The target is bacterial NAD(P)H-dependent oxidoreductase subunit E.

Target sequence: MRRNSMDEQELTQIIERNKIEQNGLIAMLYEVQSKMGYLPEAALKLISKNTGRSLIDIYSVASFYNAFSLSPRGKHIIKVCMGTACHVRGAVPILGELQRKLEIKTGETTDDKQFTLETVNCLGACALGPIVVIDDNYHVNTRAQKINAILAKYSQIHDDENEAME

Starting minibinder: SEEENKEIKRMVFEKQLEQLIKQAAKGELSDEEIEMQLFQILKNHPGLPVEEMREILERLFEKYPLSEKTKGLMREALRIVERVRAQN

Computed backbone of the complex, before any changes:
Amino acid sequence: MRRNSMDEQELTQIIERNKIEQNGLIAMLYEVQSKMGYLPEAALKLISKNTGRSLIDIYSVASFYNAFSLSPRGKHIIKVCMGTACHVRGAVPILGELQRKLEIKTGETTDDKQFTLETVNCLGACALGPIVVIDDNYHVNTRAQKINAILAKYSQIHDDENEAME
Amino acid sequence: SEEENKEIKRMVFEKQLEQLIKQAAKGELSDEEIEMQLFQILKNHPGLPVEEMREILERLFEKYPLSEKTKGLMREALRIVERVRAQN
């Protein structure tokens, strides 16, 4: 899905600004994703051309860690903590309810581009688990039956699973 | 509440950063792995001010035996995040 034109002049400025930094490649990827929401192929090709790094190496860096996305992401990023304590406290049913309600699997984005669903390892707050983080908001002691109420706080997510209650 | 959410965010960030620093201090990670994991942590905490991130980072530097090279890498990553946020 293409929502933004790539301004090649702006991209070149990002490359040059970060090329002189000692952490150049990762800083370039970070800034591109900060502005675009993901790493477009055209951006990676231009980075390859300007840094001398092979495109294969750049894709390996971009895809190996959870920090970067190679495809457009939703307006809201849902992260389910799957650390050991959260798992014991019931993270799996919560993940399942999210997948069912949003009609996507982990790593996917809803058709309306509102949500991307991810899992994360231990957040360091597992005593408050199960934890679901949406953007920058921590939803602690989460249970599967609360998922619709939580999602309703984030824009116009569909609540059609509660139609029988109305 | 808003205040409880702020405390949780800071706690999570500090725990994730401390875990990375412990691994780096044990020599378990290459410079590239440290840099990548650090940028992942920084990206995942957009609502935490960079000044608070820096305060936490410097406190952890005092607690764990890191080389000056490693500290420099981490300080540089924070400076880059600060610059990028200022441009948005």
């Amino acid at each position: 899905m293409r929502r933004n034109s790539m301004d090649e002049q702006e991209l070149t400025q990002i490359i040059e600004r970060n090329k002189i930094e000692q952490n150049g490649l990762i800083a370039m990827l970070y800034e591109v994703q900060s502005k675009m929401g993901y790493l477009p192929e055209a951006a990676l090709k231009l980075i390859s051309k300007n840094t001398g790094r092979s495109l294969i190496d750049i894709y390996s860096v971009a895809s190996f860690y959870n920090a970067f996305s190679l495809s457009p992401r939703g307006k809201h990023i849902i992260k389910v903590c799957m650390g050991t304590a959260c798992h014991v406290r019931g993270a799996v049913p919560i993940l399942g309810e999210l997948q069912r309600k949003l009609e996507i699997k982990t790593g996917e984005t809803t058709d309306d581009k509102q949500f991307t669903l991810e899992t994360v390892n231990c957040l360091g707050a597992c005593a408050l688990g199960p934890i679901v983080v949406i953007d920058d908001n921590y939803h602690v002691n989460t249970r599967a039956q609360k998922i619709n109420a939580i999602l309703a706080k984030y824009s116009q997510i569909h609540d059609d699973e509660n139609e029988a209650m109305e | 509440s808003e205040e409880e959410n702020k405390e949780i965010k800071r706690m999570v960030f500090e725990k994730q950063l401390e875990q990375l620093i412990k691994q780096a201090a044990k020599g378990e990670l290459s410079d590239e792995e440290i840099e990548m994991q650090l940028f992942q942590i920084l990206k995942n905490h957009p609502g935490l001010p960079v000044e608070e991130m820096r305060e936490i980072l410097e406190r952890l530097f005092e607690k764990y035996p890191l080389s000056e090279k490693t500290k420099g890498l981490m300080r540089e990553a924070l400076r880059i995040v600060e610059r990028v946020r200022a441009q948005n």

All structures and changes in binding described here are computed predictions, not measurements.

Problem: Tell me plainly whether the binder substitutions Ile8Ser, Val12Leu and Arg83Thr together help or harm predicted binding.

Solution: They harm it greatly, so the starting design stays. In its first helix, Ile8 and Val12 cover a hydrophobic patch formed by target Leu123, Leu128 and Tyr138. In its fourth, Arg83 forms a salt bridge with target Glu31 and a hydrogen bond with target Asn18. The variant has no reliable pose, but serine offers less nonpolar surface and threonine cannot form that bridge.

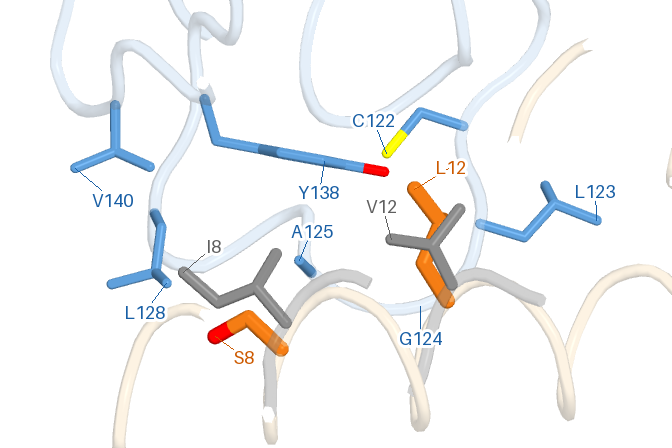
Val12Leu and Ile8Ser near target Leu123, Leu128 and Tyr138, with old side chains gray, new ones orange and target residues blue. In every panel, a dashed line is a polar contact in that particular model; the discussion ignores those that don't recur across predictions.

Problem: Say whether Gly47Tyr, Leu48Lys and Val81Lys hurt or help predicted binding.

Solution: They hurt and are dropped. The backbone of binder loop residue Gly47 hydrogen-bonds to target Asp136, Leu48 has no steady partner, and Val81 rests against target Tyr30. The new pose is uncertain. Tyrosine may crowd the loop, or Lys81 may bring charge into a nonpolar contact.

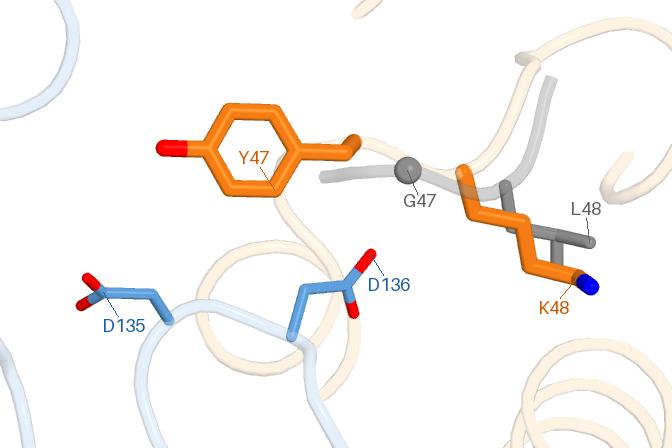
Gly47Tyr and Leu48Lys beside target Asp135 and Asp136.

Problem: Is combining Glu33Phe, Met36Tyr and Pro46Lys harmful or helpful?

Solution: Harmful, the prediction says, so none is kept. Binder Glu33 and Pro46 only graze the target, whereas Met36, in the second helix, lies against target Ile26, Val61 and Tyr65. A rigid ring may fit there less easily than flexible methionine, though no dependable pose shows it.

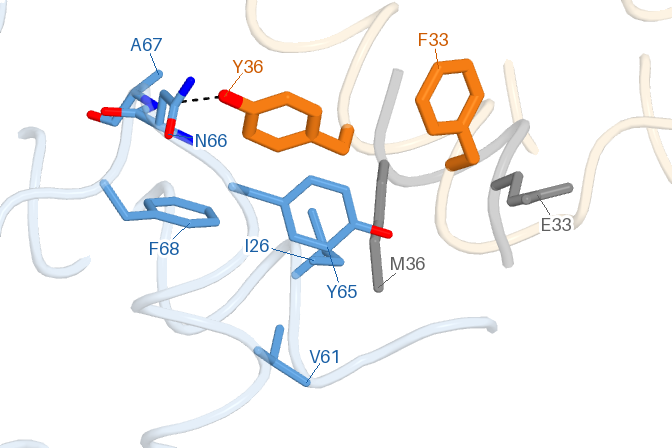
Met36Tyr and Glu33Phe near target Ile26, Val61 and Tyr65.

Problem: Do Gly47Val and Arg83Met help or harm predicted binding?

Solution: They harm it greatly and are discarded, with no trustworthy pose. Branched valine may strain the binder loop at target Asp136. Methionine keeps much of arginine's length but cannot pair with target Glu31. Both rounds that remove Arg83 go badly, which suggests its polar tip matters without isolating it.

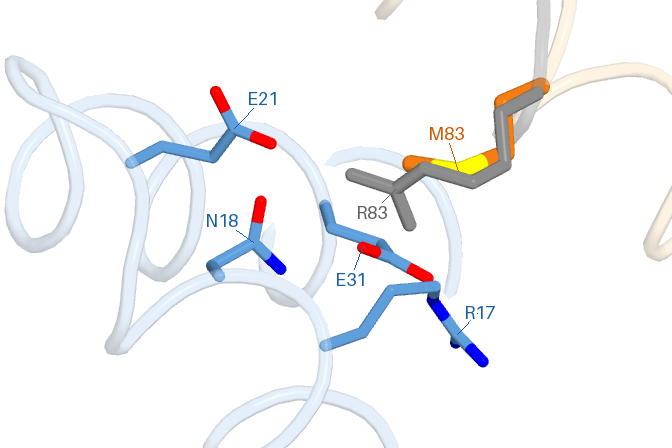
Arg83Met among target Arg17, Asn18, Glu21 and Glu31.

Problem: Say whether Lys9Tyr with Glu32Asp hurts or helps predicted binding to the target.

Solution: The pair hurts and is set aside. Binder Lys9 lies against target Tyr138 and forms a salt bridge with target Asp136, while Glu32 only brushes the surface. Tyrosine gives up the charge and aspartate shortens the reach, but the uncertain pose leaves the cause open.

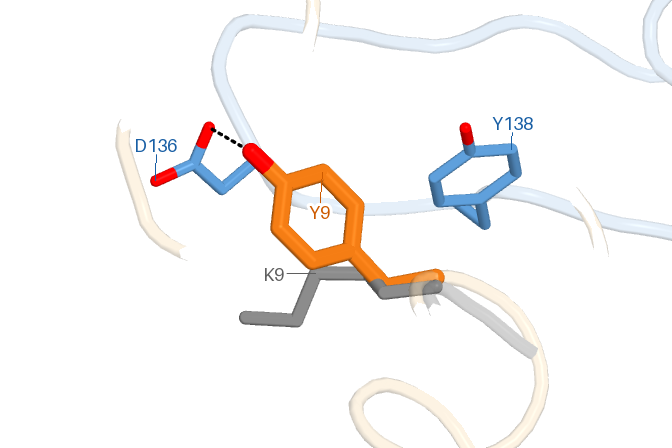
Lys9Tyr beside target Asp136 and Tyr138.

Problem: Is Gln16Asp with Glu33Met harmful or helpful?

Solution: Harmful, as modelled, so the starting design stands. Binder Gln16 skims target Cys122 and Leu123, and Glu33 skims target Tyr65. Such light contacts do not explain the loss, and the variant cannot be placed with confidence.

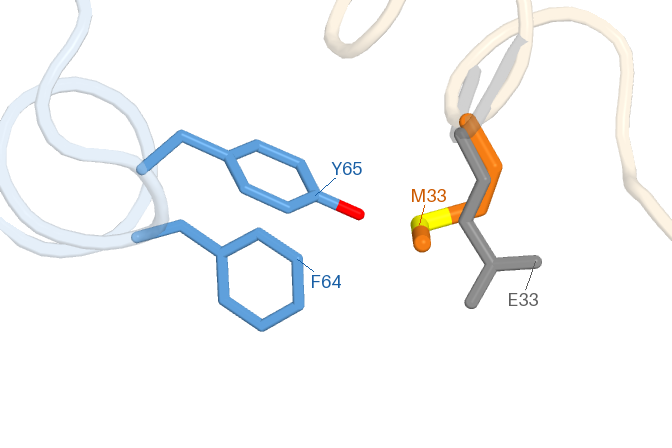
Glu33Met near target Phe64 and Tyr65.

Problem: Tell me whether Glu33Asp and Phe39Ile help or harm predicted binding.

Solution: They harm it and are not kept. Binder Glu33 is peripheral, but Phe39, in the same helix, presses against target Ile26 and Tyr30. Isoleucine is hydrophobic too, yet lacks the broad, flat ring. That may be the cost, although no reliable pose emerges.

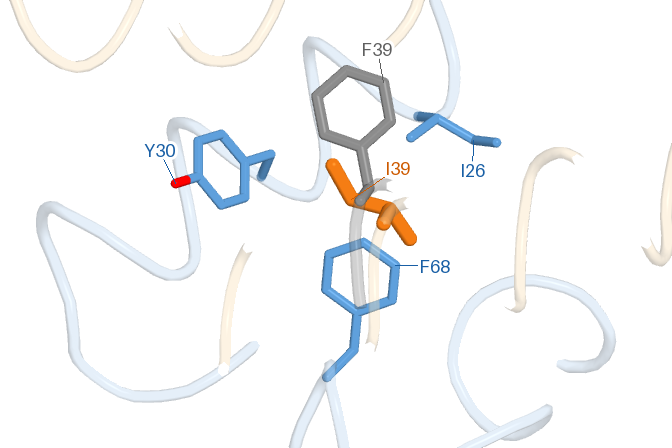
Phe39Ile near target Ile26, Tyr30 and Phe68.

Problem: Do Ile8Met, Lys9Leu and Glu35Asp hurt or help predicted binding?

Solution: Neither, so they are not carried forward. Binder Met8 still covers target Leu128 and Tyr138, and Asp35 keeps the hydrogen bond to target Asn23. Leu9 preserves the packing against target Asp136 and Tyr138 but loses the salt bridge, which therefore seems dispensable in this combination.

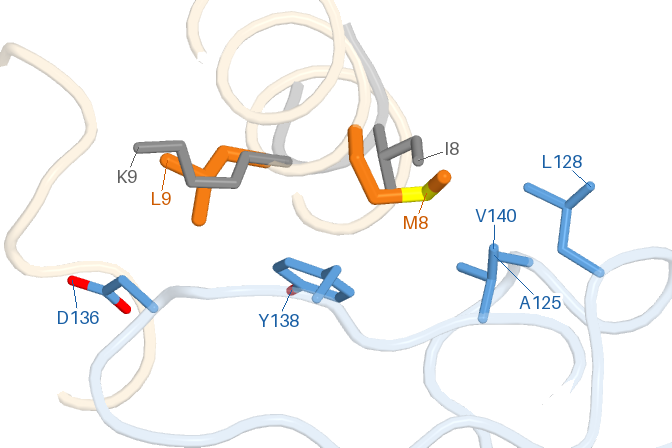
Ile8Met and Lys9Leu near target Leu128, Asp136 and Tyr138.

Problem: Is Lys15Gln with Leu73Phe harmful or helpful?

Solution: Neither, by prediction, and the starting design remains. Binder Gln15 touches target Gly124 as lysine does and adds hydrogen bonds to the backbone there and at Ala125. Phe73, like leucine, hardly reaches target Asn23. Binder Glu35 loses its bond to that asparagine, perhaps offsetting the gain.

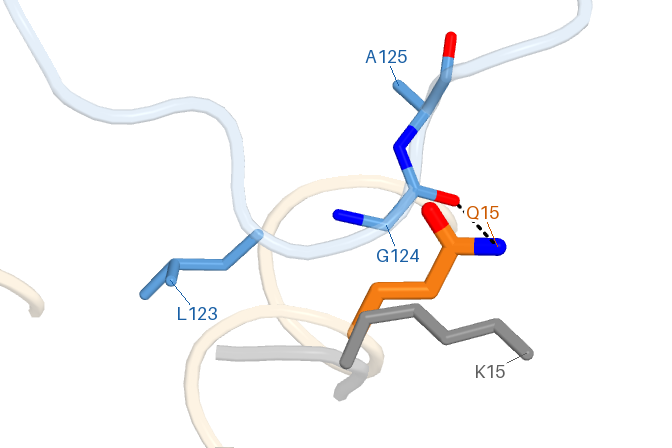
Lys15Gln beside target Leu123, Gly124 and Ala125.

Problem: Tell me plainly whether Asn5Thr, Met11Lys and Ala77Glu help or harm predicted binding.

Solution: They harm it greatly and are dropped. Binder Asn5 hydrogen-bonds to the backbone of target Asp136 and Tyr138, Met11 rests on target Ala125, and Ala77 sits at the edge of target Asn23. The new pose is unresolved. Threonine may fall short of the backbone, and either new charge may be costly to bury.

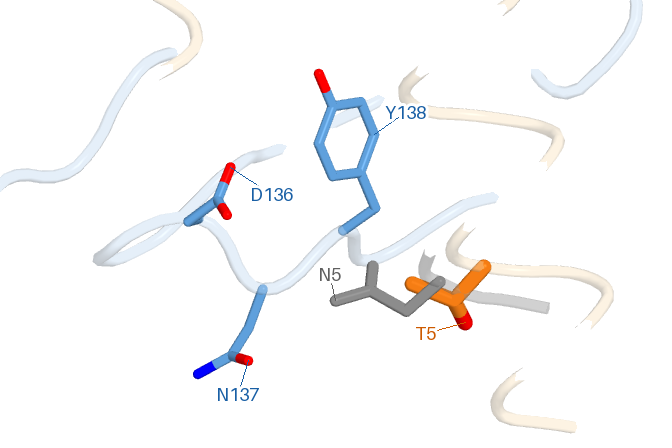
Asn5Thr near target Asp136, Asn137 and Tyr138.

Problem: Say whether Asp31Ser and Gln40Lys hurt or help predicted binding.

Solution: They help, and both enter the best design so far. Binder Gln40 simply touches target Ala67, whereas the longer Lys40 also lies against target Tyr65 and hydrogen-bonds to its backbone. Nearby, binder Lys43 gains a backbone bond at target Ala67 and contact with target Tyr30. Position 31 has no steady partner before or after, so lysine is the likelier contributor, though it is not tested alone.

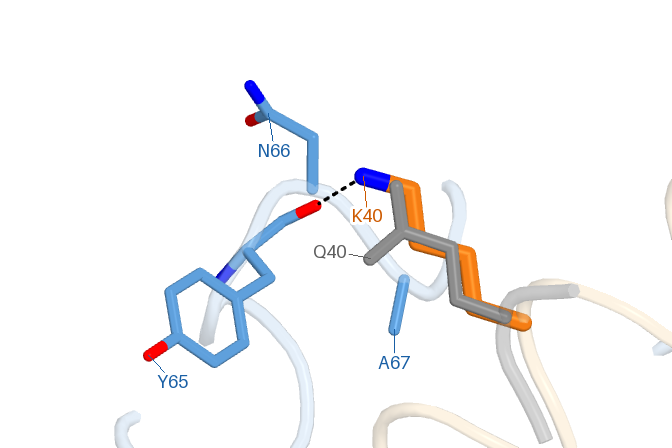
Gln40Lys beside target Tyr65, Asn66 and Ala67.

Problem: Is adding Met36Ala, Phe39Tyr and Gly47Ser harmful or helpful?

Solution: Very helpful, the prediction says, and all three join the best design so far. Binder Tyr39 keeps a ring against target Ile26 and Tyr30 and also reaches Ala27. Ser47 retains the backbone bond to target Asp136 and adds one from its small hydroxyl side chain. Ala36 trades target Val61 and Phe64 for Tyr65 while staying on Ile26.

The smaller residue may let the helix settle differently, since binder Glu32 now touches target Ile26 and hydrogen-bonds to Tyr65. The gain comes despite binder Asn5 and Lys40 losing their backbone bonds at target Asp136 and Tyr65, and it cannot be assigned to one substitution.

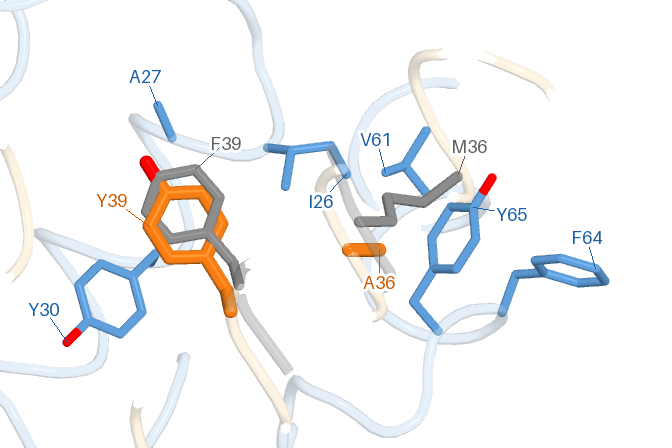
Phe39Tyr and Met36Ala near target Ile26, Ala27, Tyr30 and Tyr65.

Problem: Do Asn5Gln and Glu76Lys help or harm predicted binding?

Solution: Neither, really, so neither is retained. Binder Gln5 keeps an amide bonded to the backbone of target Tyr138. Lys76 removes a like-charge encounter with target Glu21 and hydrogen-bonds to target Asn23. That looks favorable, but binder Glu35 loses its bond to the backbone of target Ala27, and the changes may cancel.

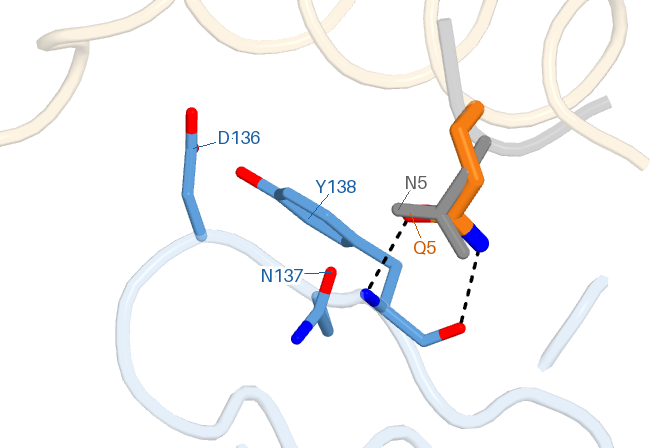
Asn5Gln near target Asp136, Asn137 and Tyr138.

Problem: Say whether Val12Pro, Lys43Ala and Leu48Phe hurt or help predicted binding.

Solution: They hurt and are discarded. Binder Pro12 still meets target Leu123 and Tyr138, but proline lacks the backbone NH that a helix needs. It may distort the first helix, since binder Asn5 loses its hold on target Tyr138. Ala43 largely withdraws from target Ala67, and Phe48 only grazes target Asp136.

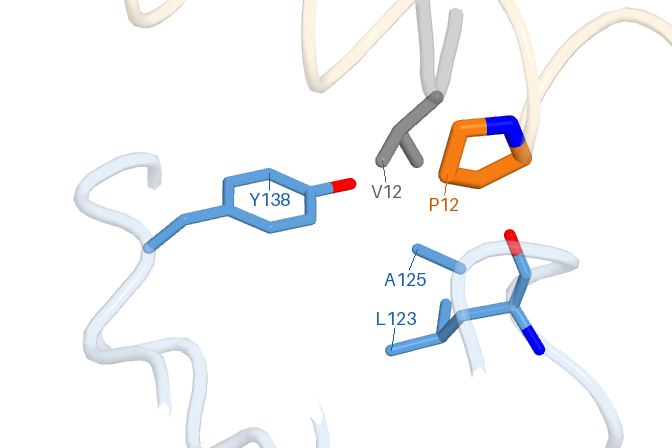
Val12Pro near target Leu123, Ala125 and Tyr138.

Problem: Is combining Lys15Ser, Tyr39Val and His45Asn harmful or helpful?

Solution: Very harmful, as computed, so the best design so far stands. Binder Val39 touches target Tyr30 and Phe68 but gives up Ile26 and Ala27, and binder Glu32 loses its contacts with target Ile26 and Tyr65. Ser15 adds a backbone bond at target Gly124, and Asn45 remains marginal. As with isoleucine earlier, the missing ring at 39 is a plausible cause.

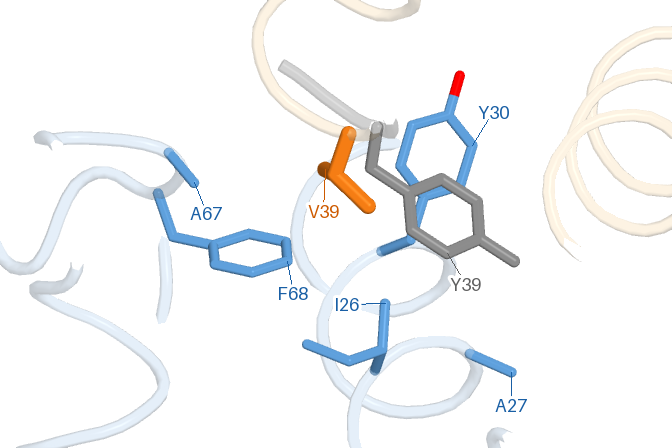
Tyr39Val near target Ile26, Ala27, Tyr30 and Phe68.

Problem: Tell me whether Lys15Phe and Lys43Ser help or harm predicted binding.

Solution: Neither, and they are left out. Binder Phe15 spreads beyond target Gly124 onto Cys122 and Leu123, while the short Ser43 leaves target Ala67 and scarcely meets Tyr30. The gain may balance the loss, or both positions may simply be tolerant.

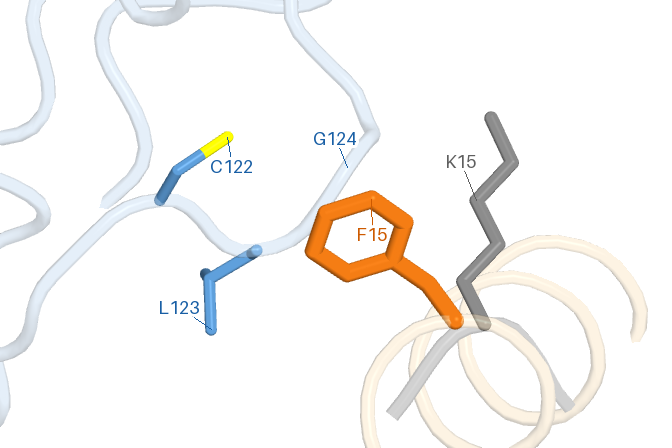
Lys15Phe beside target Cys122, Leu123 and Gly124.

Problem: Do Lys9Leu, Glu35Arg and Ile80Ala hurt or help predicted binding?

Solution: They hurt greatly and are dropped. Binder Leu9 loses the salt bridge and hydrogen bond to target Asp136. Arg35 reverses a charge and bonds to the backbone of target Gln22 instead of Ala27. Ala80 no longer covers target Tyr30, and binder Arg83 loses its bridge to target Glu21. Lys9Leu was tolerated in an earlier combination, so suspicion falls more on the other two.

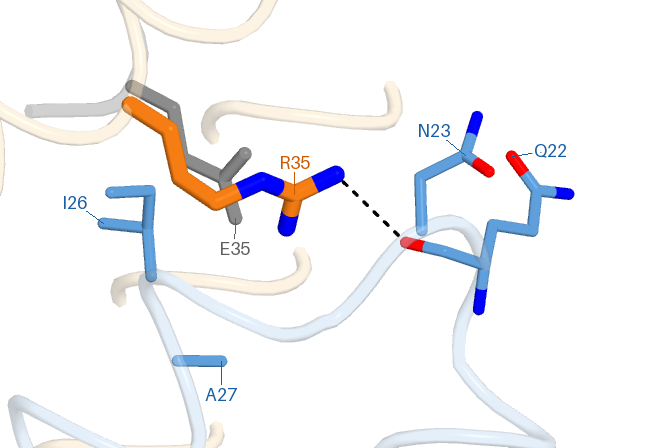
Glu35Arg among target Gln22, Asn23, Ile26 and Ala27.

Problem: Is Ile80Arg with Val84Ala harmful or helpful?

Solution: Harmful, by prediction, so neither is kept. Binder Arg80 gains a salt bridge with target Glu31 and a hydrogen bond to Asn23, but leaves Tyr30. Ala84 touches that ring while giving up valine's contacts with target Glu31 and Ser34. The new polar bonds seem not to repay the lost packing.

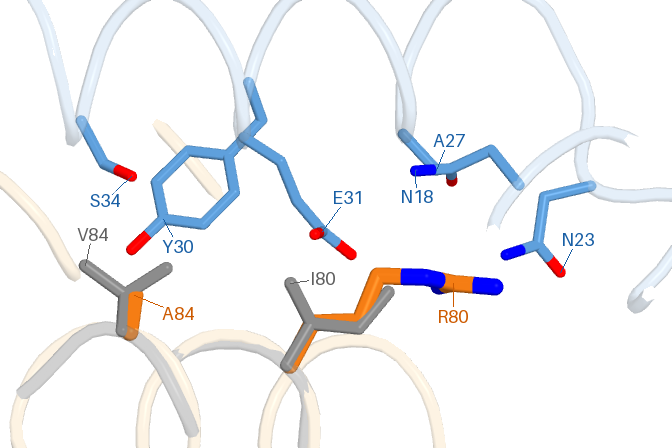
Ile80Arg and Val84Ala near target Asn23, Tyr30, Glu31 and Ser34.

The best design overall carries Asp31Ser, Met36Ala, Phe39Tyr, Gln40Lys and Gly47Ser. Its modelled interface is confident, and its predicted binding is far better than at the start.

Final sequence: SEEENKEIKRMVFEKQLEQLIKQAAKGELSSEEIEAQLYKILKNHPSLPVEEMREILERLFEKYPLSEKTKGLMREALRIVERVRAQN

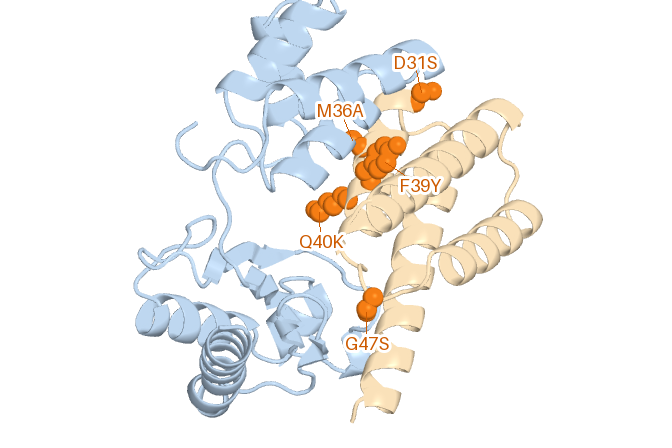
The final complex, with the target pale blue, the binder pale orange and side chains that differ from the start as orange spheres.

The predictions favor nonpolar cover for target Ile26 and Tyr30, supplied by an aromatic ring at binder position 39 and by Ile80 and Val81. Beside the ring, they favor a small residue at 36 and lysine at 40, facing target Tyr65 to Ala67. Target Leu123, Leu128 and Tyr138 suit hydrophobic side chains at binder positions 8 and 12, with an amide at 5 to reach the Tyr138 backbone. Around these patches, the favored polar partners are binder Ser47 for target Asp136, Arg83 for target Glu21 and Glu31, and an acidic residue at 35.

The predictions disfavor aliphatic replacements at binder position 39, larger residues than serine at 47, proline in the first helix, and the loss of Ile80 or Arg83. Since every round combines substitutions, each of these preferences is an inference, and extra hydrogen bonds alone do not reliably improve predicted binding.